We start with two sequences. The target is a type II toxin-antitoxin system toxin of the PemK/MazF family, from Acetobacteraceae, and the sequence shown may be one domain of it.

Target: MRRGDIVLIADRGGGDYAGKPRPAVIVQSELFPETNSITLCLLTTHMSGAPLLRVAVEPGERSGLRNTSHIQIEKLTTIRRDRVAATIGRISTEESLALNRSLAVFLGFG

The binder is a 75-residue helical miniprotein.

Starting binder: SYQRDLVKALKEIVDELDLADTPGGKKFYRFLDKLEKNPQSGLVAKAFVALQLFVDLGLSDEELDRAVDRMERLS

Predicted complex (target, then binder):
């Protein structure tokens, strides 16, 4: 797993129950390759009233997404690596640049 | 916990980069000290990304100082 990968996050509920997987974008660089955790932002298809906290990701073969989705900048989180069920695609270079700009603004850089 | 372990790893990186020699770096390190004692997943994630962006984009000490202020307001 590397920064820019789009992954599915499994719900690790009890044995017979399977929750719906959630797509997310890996934002963690390879600087920490051996941690038991991974830092990511969730993706959503829901349009928000807070557009500055959303980065659009195009659907298609590169991303593995069926619908235009949005990276939820304020929903940065760290989870256990074993919750990552699959890698389905990647964000584009342009989307990665937008992600960096949005994260920088959100965190108070420049 | 794995969150506490991640904060410890961030503190080691701050030390390796000699960031604690500047006002912004000292402030970031003190923030990490507090976070290690009371880890919160969303805030740990923000601290990690802040350090990553600081290094990757070559940001200034003043920018790091402001990022710590922002993260404390978000907690």
């Amino acid at each position: 797993m590397r920064r820019g990968d789009i992954v599915l996050i499994a719900d690790r509920g009890g044995g017979d129950y399977a929750g719906k997987p959630r797509p997310a974008v890996i934002v963690q660089s390879e600087l920490f390759p051996e941690t038991n955790s991974i830092t990511l932002c969730l993706l959503t298809t829901h349009m928000s009233g807070a557009p500055l906290l959303r980065v659009a990701v195009e659907p298609g073969e590169r991303s593995g997404l069926r619908n235009t989705s949005h990276i939820q900048i304020e929903k940065l989180t760290t989870i256990r690596r074993d919750r990552v069920a699959a890698t389905i695609g990647r964000i584009s270079t342009e989307e990665s640049l937008a992600l960096n700009r949005s994260l920088a603004v959100f965190l108070g850089f420049g | 916990s794995y969150q506490r372990d991640l904060v410890k790893a961030l503190k080691e990186i701050v030390d390796e980069l000699d960031l604690a020699d500047t006002p912004g770096g000292k402030k970031f390190y003190r923030f990490l000290d507090k976070l290690e004692k009371n880890p919160q997943s969303g805030l740990v994630a923000k601290a990690f990304v802040a350090l990553q962006l600081f290094v990757d984009l070559g940001l200034s000490d003043e920018e790091l100082d402001r990022a710590v202020d922002r993260m404390e307001r978000l907690s």

Everything you hear today, poses and outcomes alike, comes out of a computer model, and nobody has tested it at the bench.

Now the site. On the target, picture a greasy patch built by Leu103, Ala104, Phe106 and Leu107 on a helix near the end of the chain, followed by Phe109 in the tail. Beside it lies a loop with Val27, Gln28, Ser29 and Phe32, and then a more polar strand region with Ser37, Thr39, Thr77, Thr78 and Arg80. The binder lays three helices over this. Helix 1 brings Tyr2 and Leu6 to the strands and Leu10 and Ile13 to Phe32. Helix 3 crosses the middle with Ala45, Phe48, Val49, Gln52 and Leu53. Helix 4 covers the tail with Ala67, Arg70 and Leu74. Each mutant is compared with the best design so far, and at the outset that is the starting binder.

Our first mutant is Arg66Trp, on helix 4. It is predicted to weaken binding. Arg66 sits at the rim, only grazing the target's Leu107, Gly108 and Gly110. The model can't place the tryptophan reliably, so there are no new contacts to read. Perhaps a large aromatic ring simply finds little to hold beside those glycines. Arg66 stays.

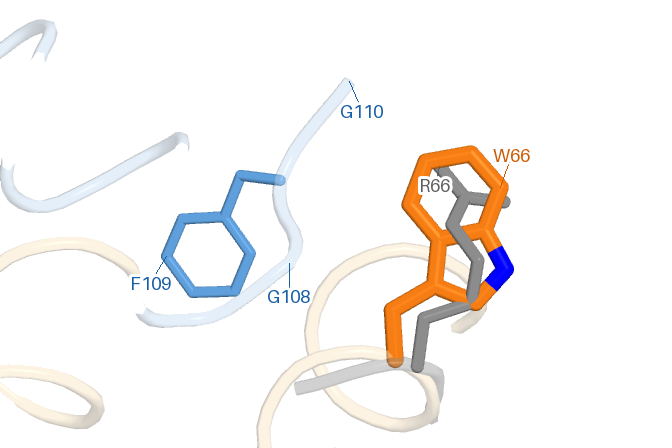
Arg66Trp near target residues Gly108, Phe109 and Gly110, with the old side chain gray, the new one orange and the target blue. Only one of the repeated predictions is pictured each time, with dashes for its possible hydrogen bonds; the description keeps to bonds found in a majority of the models.

Next comes a double mutant, Leu53Ala/Arg70Tyr, and its predicted binding is weaker. In the best design so far, Leu53 on helix 3 fills space against target Leu103, Ala104 and Phe109. Arg70 on helix 4 hydrogen-bonds to the backbone of Phe106 and lies along Leu107 and Gly108. Neither replacement gets a trustworthy pose. Alanine is much smaller than leucine, so lost greasy contact is a plausible part of the story, but the pair can't tell us which swap costs more. Neither is kept.

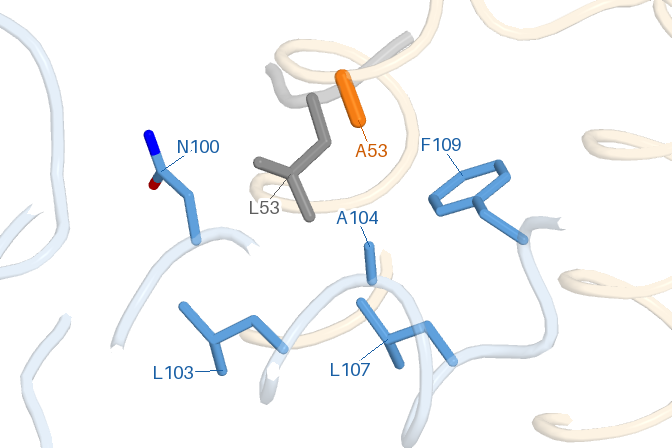
Leu53Ala, laid onto the earlier design's pose, beside target residues Asn100, Leu103, Ala104, Leu107 and Phe109.

The third mutant is Phe48Gln, in the middle of helix 3. This one is predicted to bind much more tightly. Phe48 rests on target Gln28, Phe32 and Thr39. Glutamine keeps the contact with Gln28, gives up the one with Phe32, and gains a hydrogen bond to Thr39. With two polar target residues nearby, a polar side chain probably suits this spot better than a greasy ring. Gln48 goes into the best design so far.

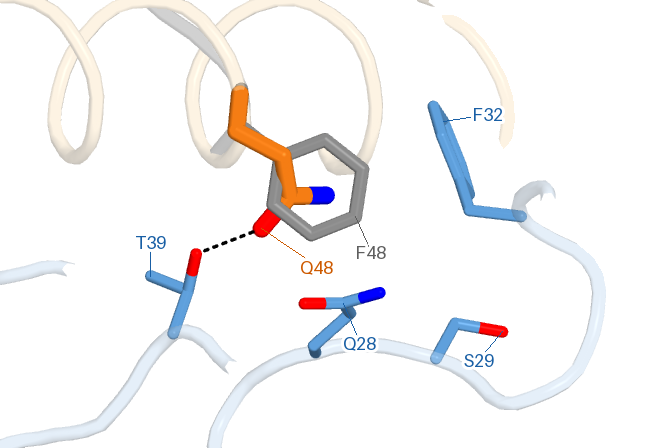
Phe48Gln facing target residues Gln28, Ser29, Phe32 and Thr39.

One turn further along the same helix, we try Gln52Met. The swap is predicted to be severely damaging. Gln52 hydrogen-bonds to the backbone of the target's Val27 and Ser29, and also touches Gln28, Ser29 and Phe32. Methionine is similar in length but can't replace those hydrogen bonds, which likely explains much of the loss. Its own pose is too uncertain to describe. Gln52 remains.

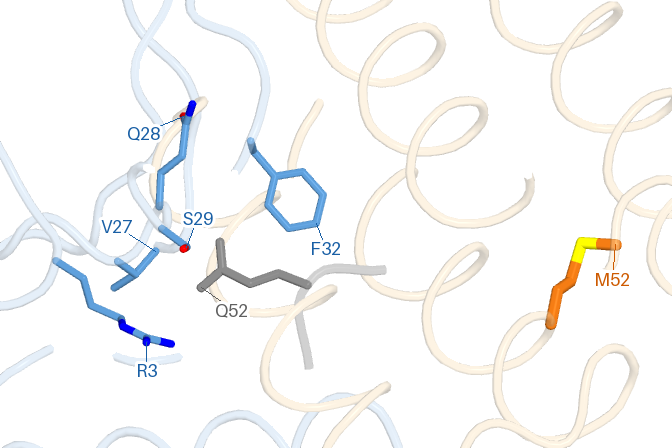
Gln52Met, laid onto the earlier design's pose, near target residues Arg3, Val27, Gln28, Ser29 and Phe32.

Now a pair at opposite ends of the binder, Tyr2Met/Arg70Ile. Predicted binding is far weaker. Tyr2, at the start of helix 1, touches target Ser37, Thr78, Ile79 and Arg80, and hydrogen-bonds to the backbone of Thr78. Methionine touches the same four residues without the hydrogen bond. Ile70 still leans on Leu107 and Gly108, as Arg70 does, and Arg66 even picks up a hydrogen bond to the backbone of Gly108. The lost polar contact at position 2 may matter, though the two swaps can't be separated. Both are dropped.

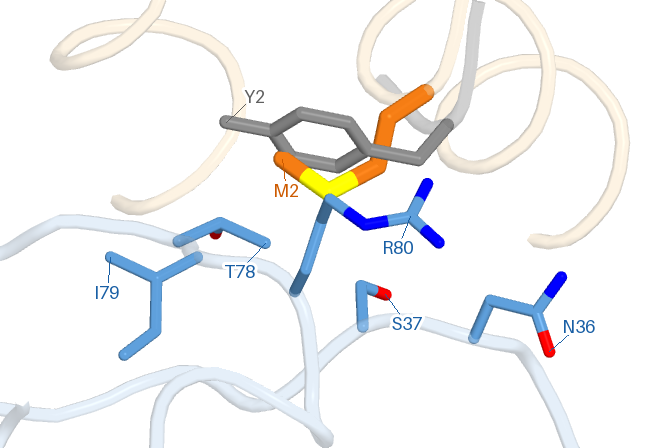
Tyr2Met against target residues Asn36, Ser37, Thr78, Ile79 and Arg80.

Another double mutant: Ala45Leu on helix 3 with Glu63Ile on helix 4. Together they are predicted to weaken binding severely. Ala45 nestles against target Leu76 and Thr77, while Glu63 touches Phe109. Neither new side chain has a dependable pose. Leucine is bulkier than alanine and may not fit where alanine does, but this mutant alone can't say which swap is to blame. The best design so far keeps Ala45 and Glu63.

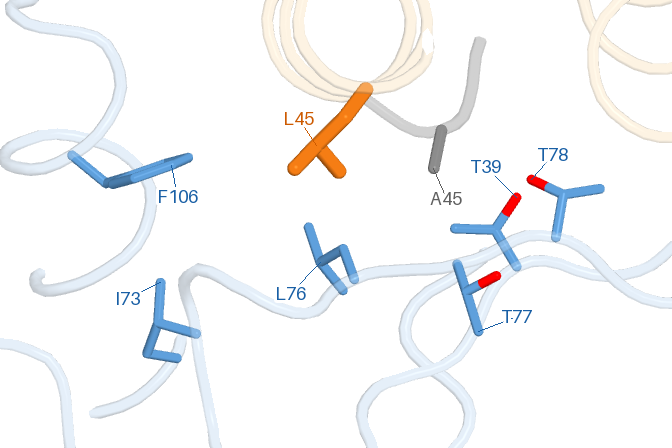
Ala45Leu among target residues Thr39, Ile73, Leu76, Thr77, Thr78 and Phe106.

Back to the start of helix 1, with Tyr2Asp as a single swap. It is predicted to strengthen binding. The tyrosine's contacts with Ser37, Thr78 and Ile79 go, along with its hydrogen bond to the backbone of Thr78. In their place, Asp2 forms a salt bridge with target Arg80. Pairing a negative side chain with a positive one is a sensible reason for the gain, even though a separate salt bridge, from binder Asp56 to target Arg3, disappears. Asp2 joins the best design so far.

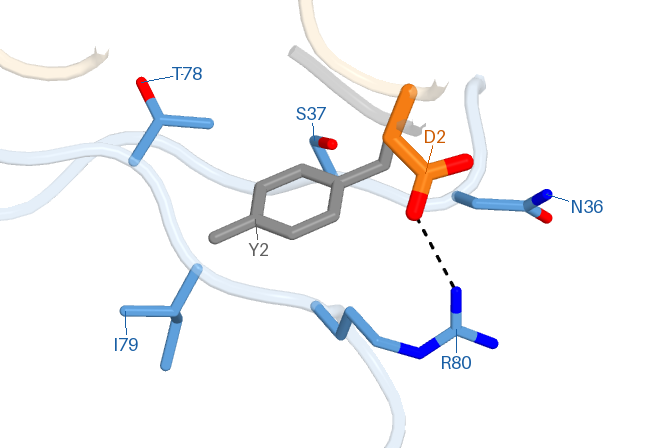
Tyr2Asp near target residues Asn36, Ser37, Thr78, Ile79 and Arg80.

We turn to the far side of the interface with Leu59Tyr/Leu64Glu. The pair is predicted to bind much more weakly. Leu59, in the loop between helices 3 and 4, packs against the target's Phe109, and Leu64 on helix 4 just reaches the same ring. The model offers no reliable pose for either replacement. Putting a charge at position 64, close to a greasy phenylalanine, could well hurt, but Tyr59 might share the blame. Both leucines stay.

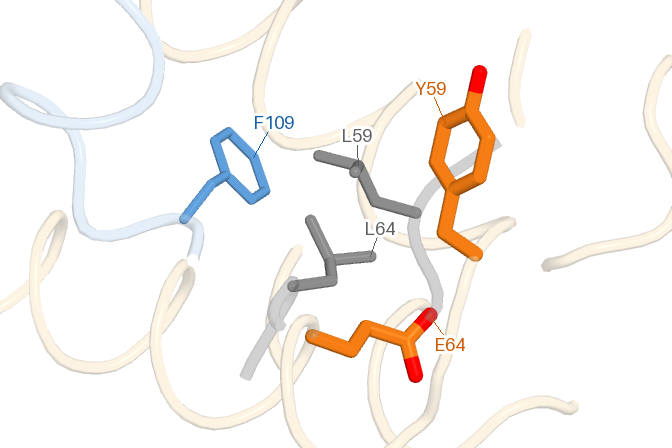
Leu59Tyr/Leu64Glu, laid onto the earlier design's pose, beside target Phe109.

The next mutant is Gln48Phe/Glu63Ala, which puts the original phenylalanine back on helix 3. Predicted binding is weaker. Gln48 now hydrogen-bonds to both Gln28 and Thr39 of the target. Phe48 still covers Gln28 and Phe32, but both hydrogen bonds vanish. Ala63 keeps its touch on Phe109. The lost polar contacts at position 48 fit what we saw when Phe48 was first replaced, though alanine at 63 could contribute too. Gln48 and Glu63 remain.

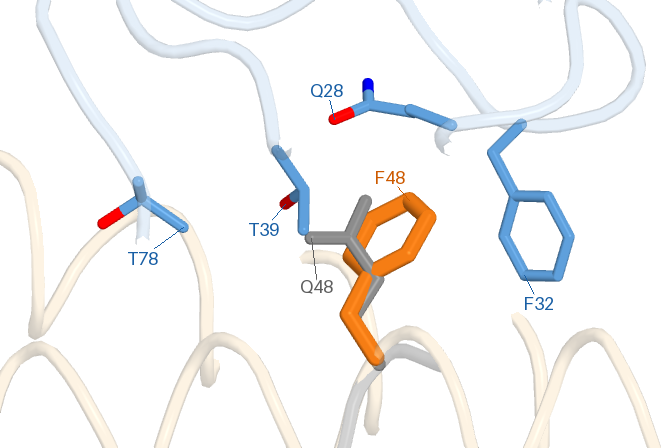
Gln48Phe with target residues Gln28, Phe32, Thr39 and Thr78.

We return to the loop with Leu59Phe. This swap is predicted to be advantageous. Where Leu59 meets only target Phe109, Phe59 reaches both Ala104 and Phe109, and neighboring Phe54 now touches Phe109 as well. A bigger, aromatic side chain probably covers this greasy corner more fully. There are small losses elsewhere, as Leu53 lets go of Asn100 and Glu63 of Phe109. Phe59 is carried forward.

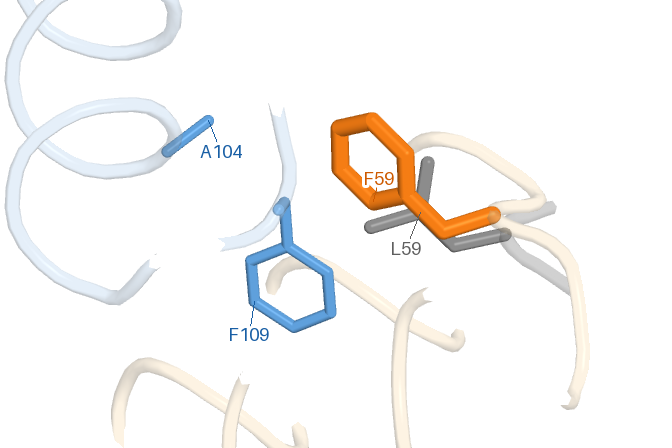
Leu59Phe packing near target residues Ala104 and Phe109.

What about the same kind of swap on helix 3, Leu53Phe? It is predicted to be strongly damaging. On paper the contacts look good: Phe53 keeps Leu103, Ala104 and Phe109 and adds Asn100. Yet around it, Val49 loses Leu103, Phe54 loses Phe109 and Ile13 loses Leu31. The larger ring may be crowding its neighbors, although the contact list doesn't prove it. Leu53 stays in the best design so far.

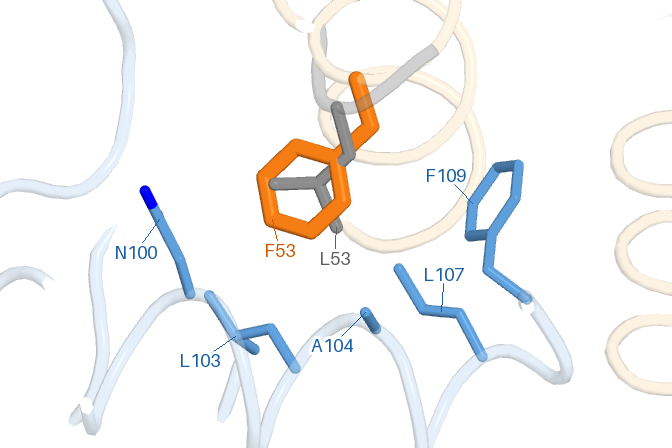
Leu53Phe against target residues Asn100, Leu103, Ala104, Leu107 and Phe109.

Two tyrosines come next, Leu17Tyr on helix 1 and Arg66Tyr on helix 4. Predicted binding is much weaker. Again, the new side chains touch more than the old ones did: Tyr17 settles on target Leu31, and Tyr66 on Gly108, where the originals only brush past. Meanwhile Phe54 loses Phe109 and Arg70 loses Gly108. These modest changes don't account for so large a drop, and we can't divide it between the swaps. Leu17 and Arg66 are retained.

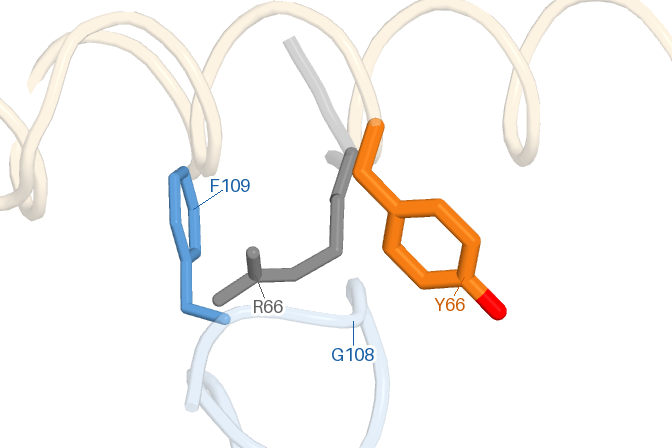
Arg66Tyr close to target residues Gly108 and Phe109.

Now Ile13Val/Arg70Gln, one swap on helix 1 and one on helix 4. The pair is predicted to bind more tightly. Val13 holds on to Leu31 and Phe32 of the target, just as Ile13 does. Gln70 keeps the hydrogen bond to the backbone of Phe106 and the packing on Leu107 and Gly108, but gives up the one to Val105. Nearby, Ala9 gains Pro33, Leu51 gains Phe32 and Leu53 gains Asn100. A neutral polar side chain evidently can do most of arginine's work here, but which swap brings the benefit is open. Both enter the best design so far.

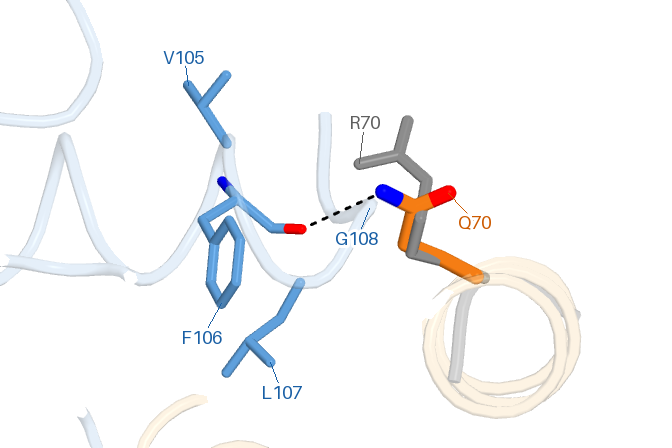
Arg70Gln near target residues Val105, Phe106, Leu107 and Gly108.

We stay at that position for Gln70Asn. The swap is predicted to be tolerated, with binding about the same. Asn70 hydrogen-bonds to the backbone of Phe106 and also of Leu107, and still packs on Leu107 and Gly108. Leu53 loses its contact with Phe109. Asparagine is shorter but carries the same polar group, which probably explains why so little changes. With no clear gain, Gln70 is kept.

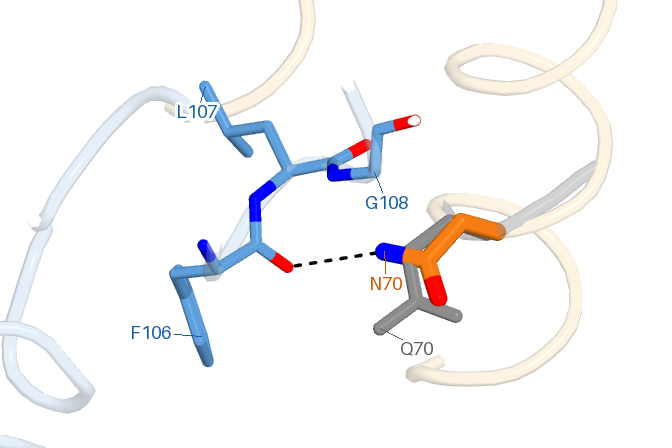
Gln70Asn beside target residues Phe106, Leu107 and Gly108.

Position 52 comes up again, this time as Gln52Leu. Binding is predicted to be far weaker. Gln52 hydrogen-bonds to Ser29 and to the backbone of Val27 and Ser29, while packing on Gln28, Ser29 and Phe32. Leucine has no polar group to offer, and the model finds no dependable pose for it. As with methionine, losing those hydrogen bonds is the likeliest reason. Gln52 holds its place.

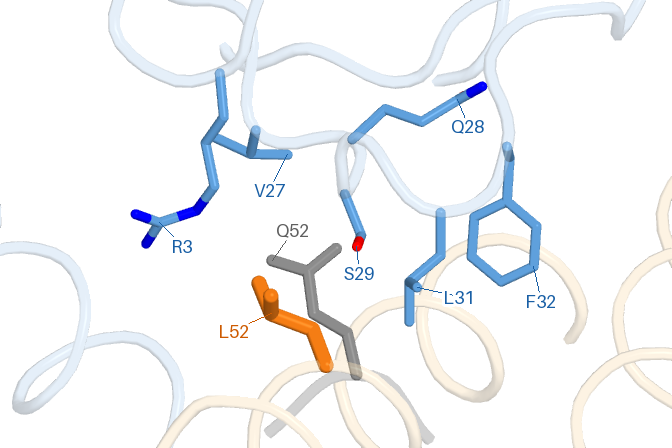
Gln52Leu near target residues Arg3, Val27, Gln28, Ser29, Leu31 and Phe32.

Glu63Ile now appears alone. It is predicted to be severely damaging. Glu63 only skims the target's Gly108, Phe109 and Gly110, whereas Ile63 packs squarely on Phe109. The one listed loss is Phe59's contact with Ala104. That seems too little to explain the size of the drop, so the cause stays unclear. The best design so far keeps Glu63.

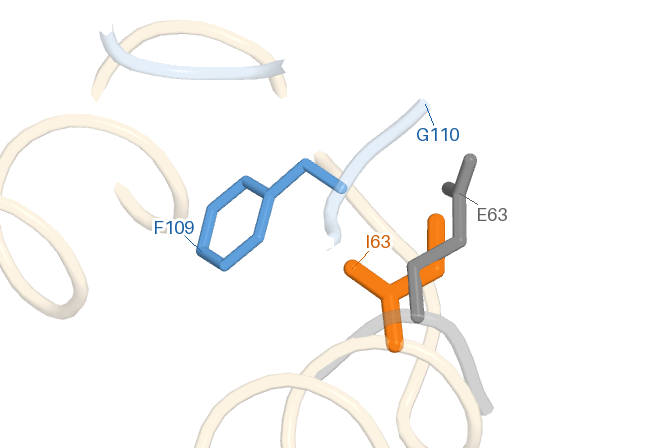
Glu63Ile at the target's tail, beside Phe109 and Gly110.

Next is Gln48Phe/Gln70His. Predicted binding is far weaker. Phe48 packs on target Gln28 and Phe32 but again loses the hydrogen bonds to Gln28 and Thr39. His70 keeps the contacts of Gln70, including the hydrogen bond to the backbone of Phe106. Leu6 and Leu64 gain greasy contacts, without rescuing the mutant. The missing polar contacts at position 48 are a likely factor, but histidine's share is unknown. Neither swap is adopted.

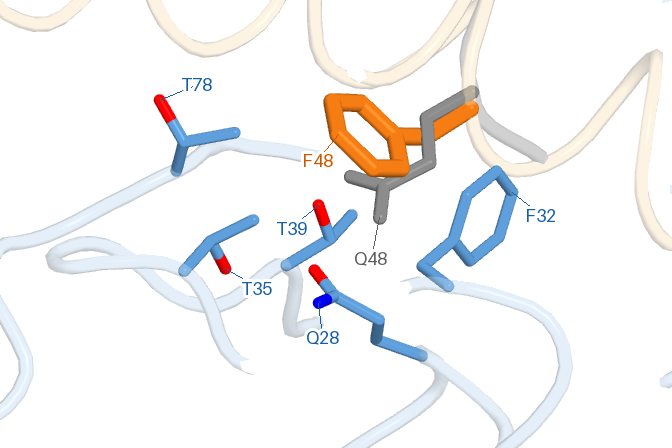
Gln48Phe with target residues Gln28, Phe32, Thr35, Thr39 and Thr78.

That leaves the mutant with Val13 and Gln70 as the best design overall. It differs from the starting binder by Tyr2Asp, Ile13Val, Phe48Gln, Leu59Phe and Arg70Gln, and its predicted binding is much stronger.

Best binder: SDQRDLVKALKEVVDELDLADTPGGKKFYRFLDKLEKNPQSGLVAKAQVALQLFVDLGFSDEELDRAVDQMERLS

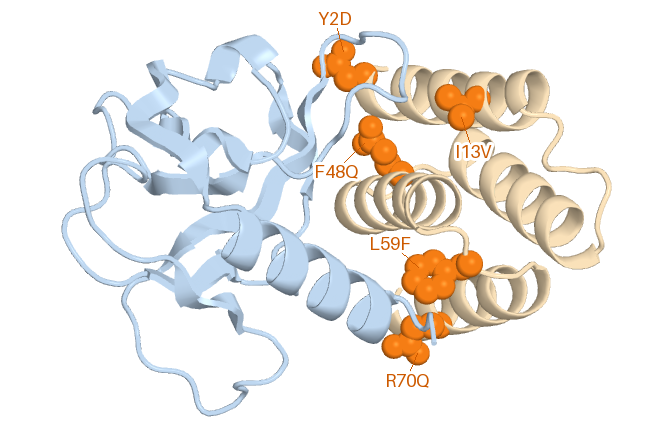
The whole complex, target pale blue and binder pale orange, with the side chains that differ from the starting binder as orange spheres.

So what does this target want from a binder, as far as the predictions go? Facing the loop and strands, they favor polar side chains in the middle of helix 3. Glutamine at 48 beats phenylalanine, and glutamine at 52 beats both methionine and leucine. Near target Arg80, they favor a negative charge at position 2.

Over the greasy helix and tail, they favor a close fit. Phenylalanine at 59 does better than leucine, but at 53 leucine does better than phenylalanine. Alanine at 53 also loses, though only tested with a partner. So more bulk helps in one place and hurts in another. Ala45 is probably best left small, but leucine there was only tried alongside Glu63Ile, which is damaging by itself.

At 70, glutamine and asparagine serve about equally well, each reaching target backbone. Tyrosine, isoleucine and histidine appear only in pairs that lose, so the case against them is weaker. Whether valine at 13 helps remains unsettled.

At the rim, avoid trading Arg66 for tryptophan or Glu63 for isoleucine. More contact isn't always better: several mutants gain contacts and still lose predicted binding. Whether any of these designs binds in a tube is still an open question.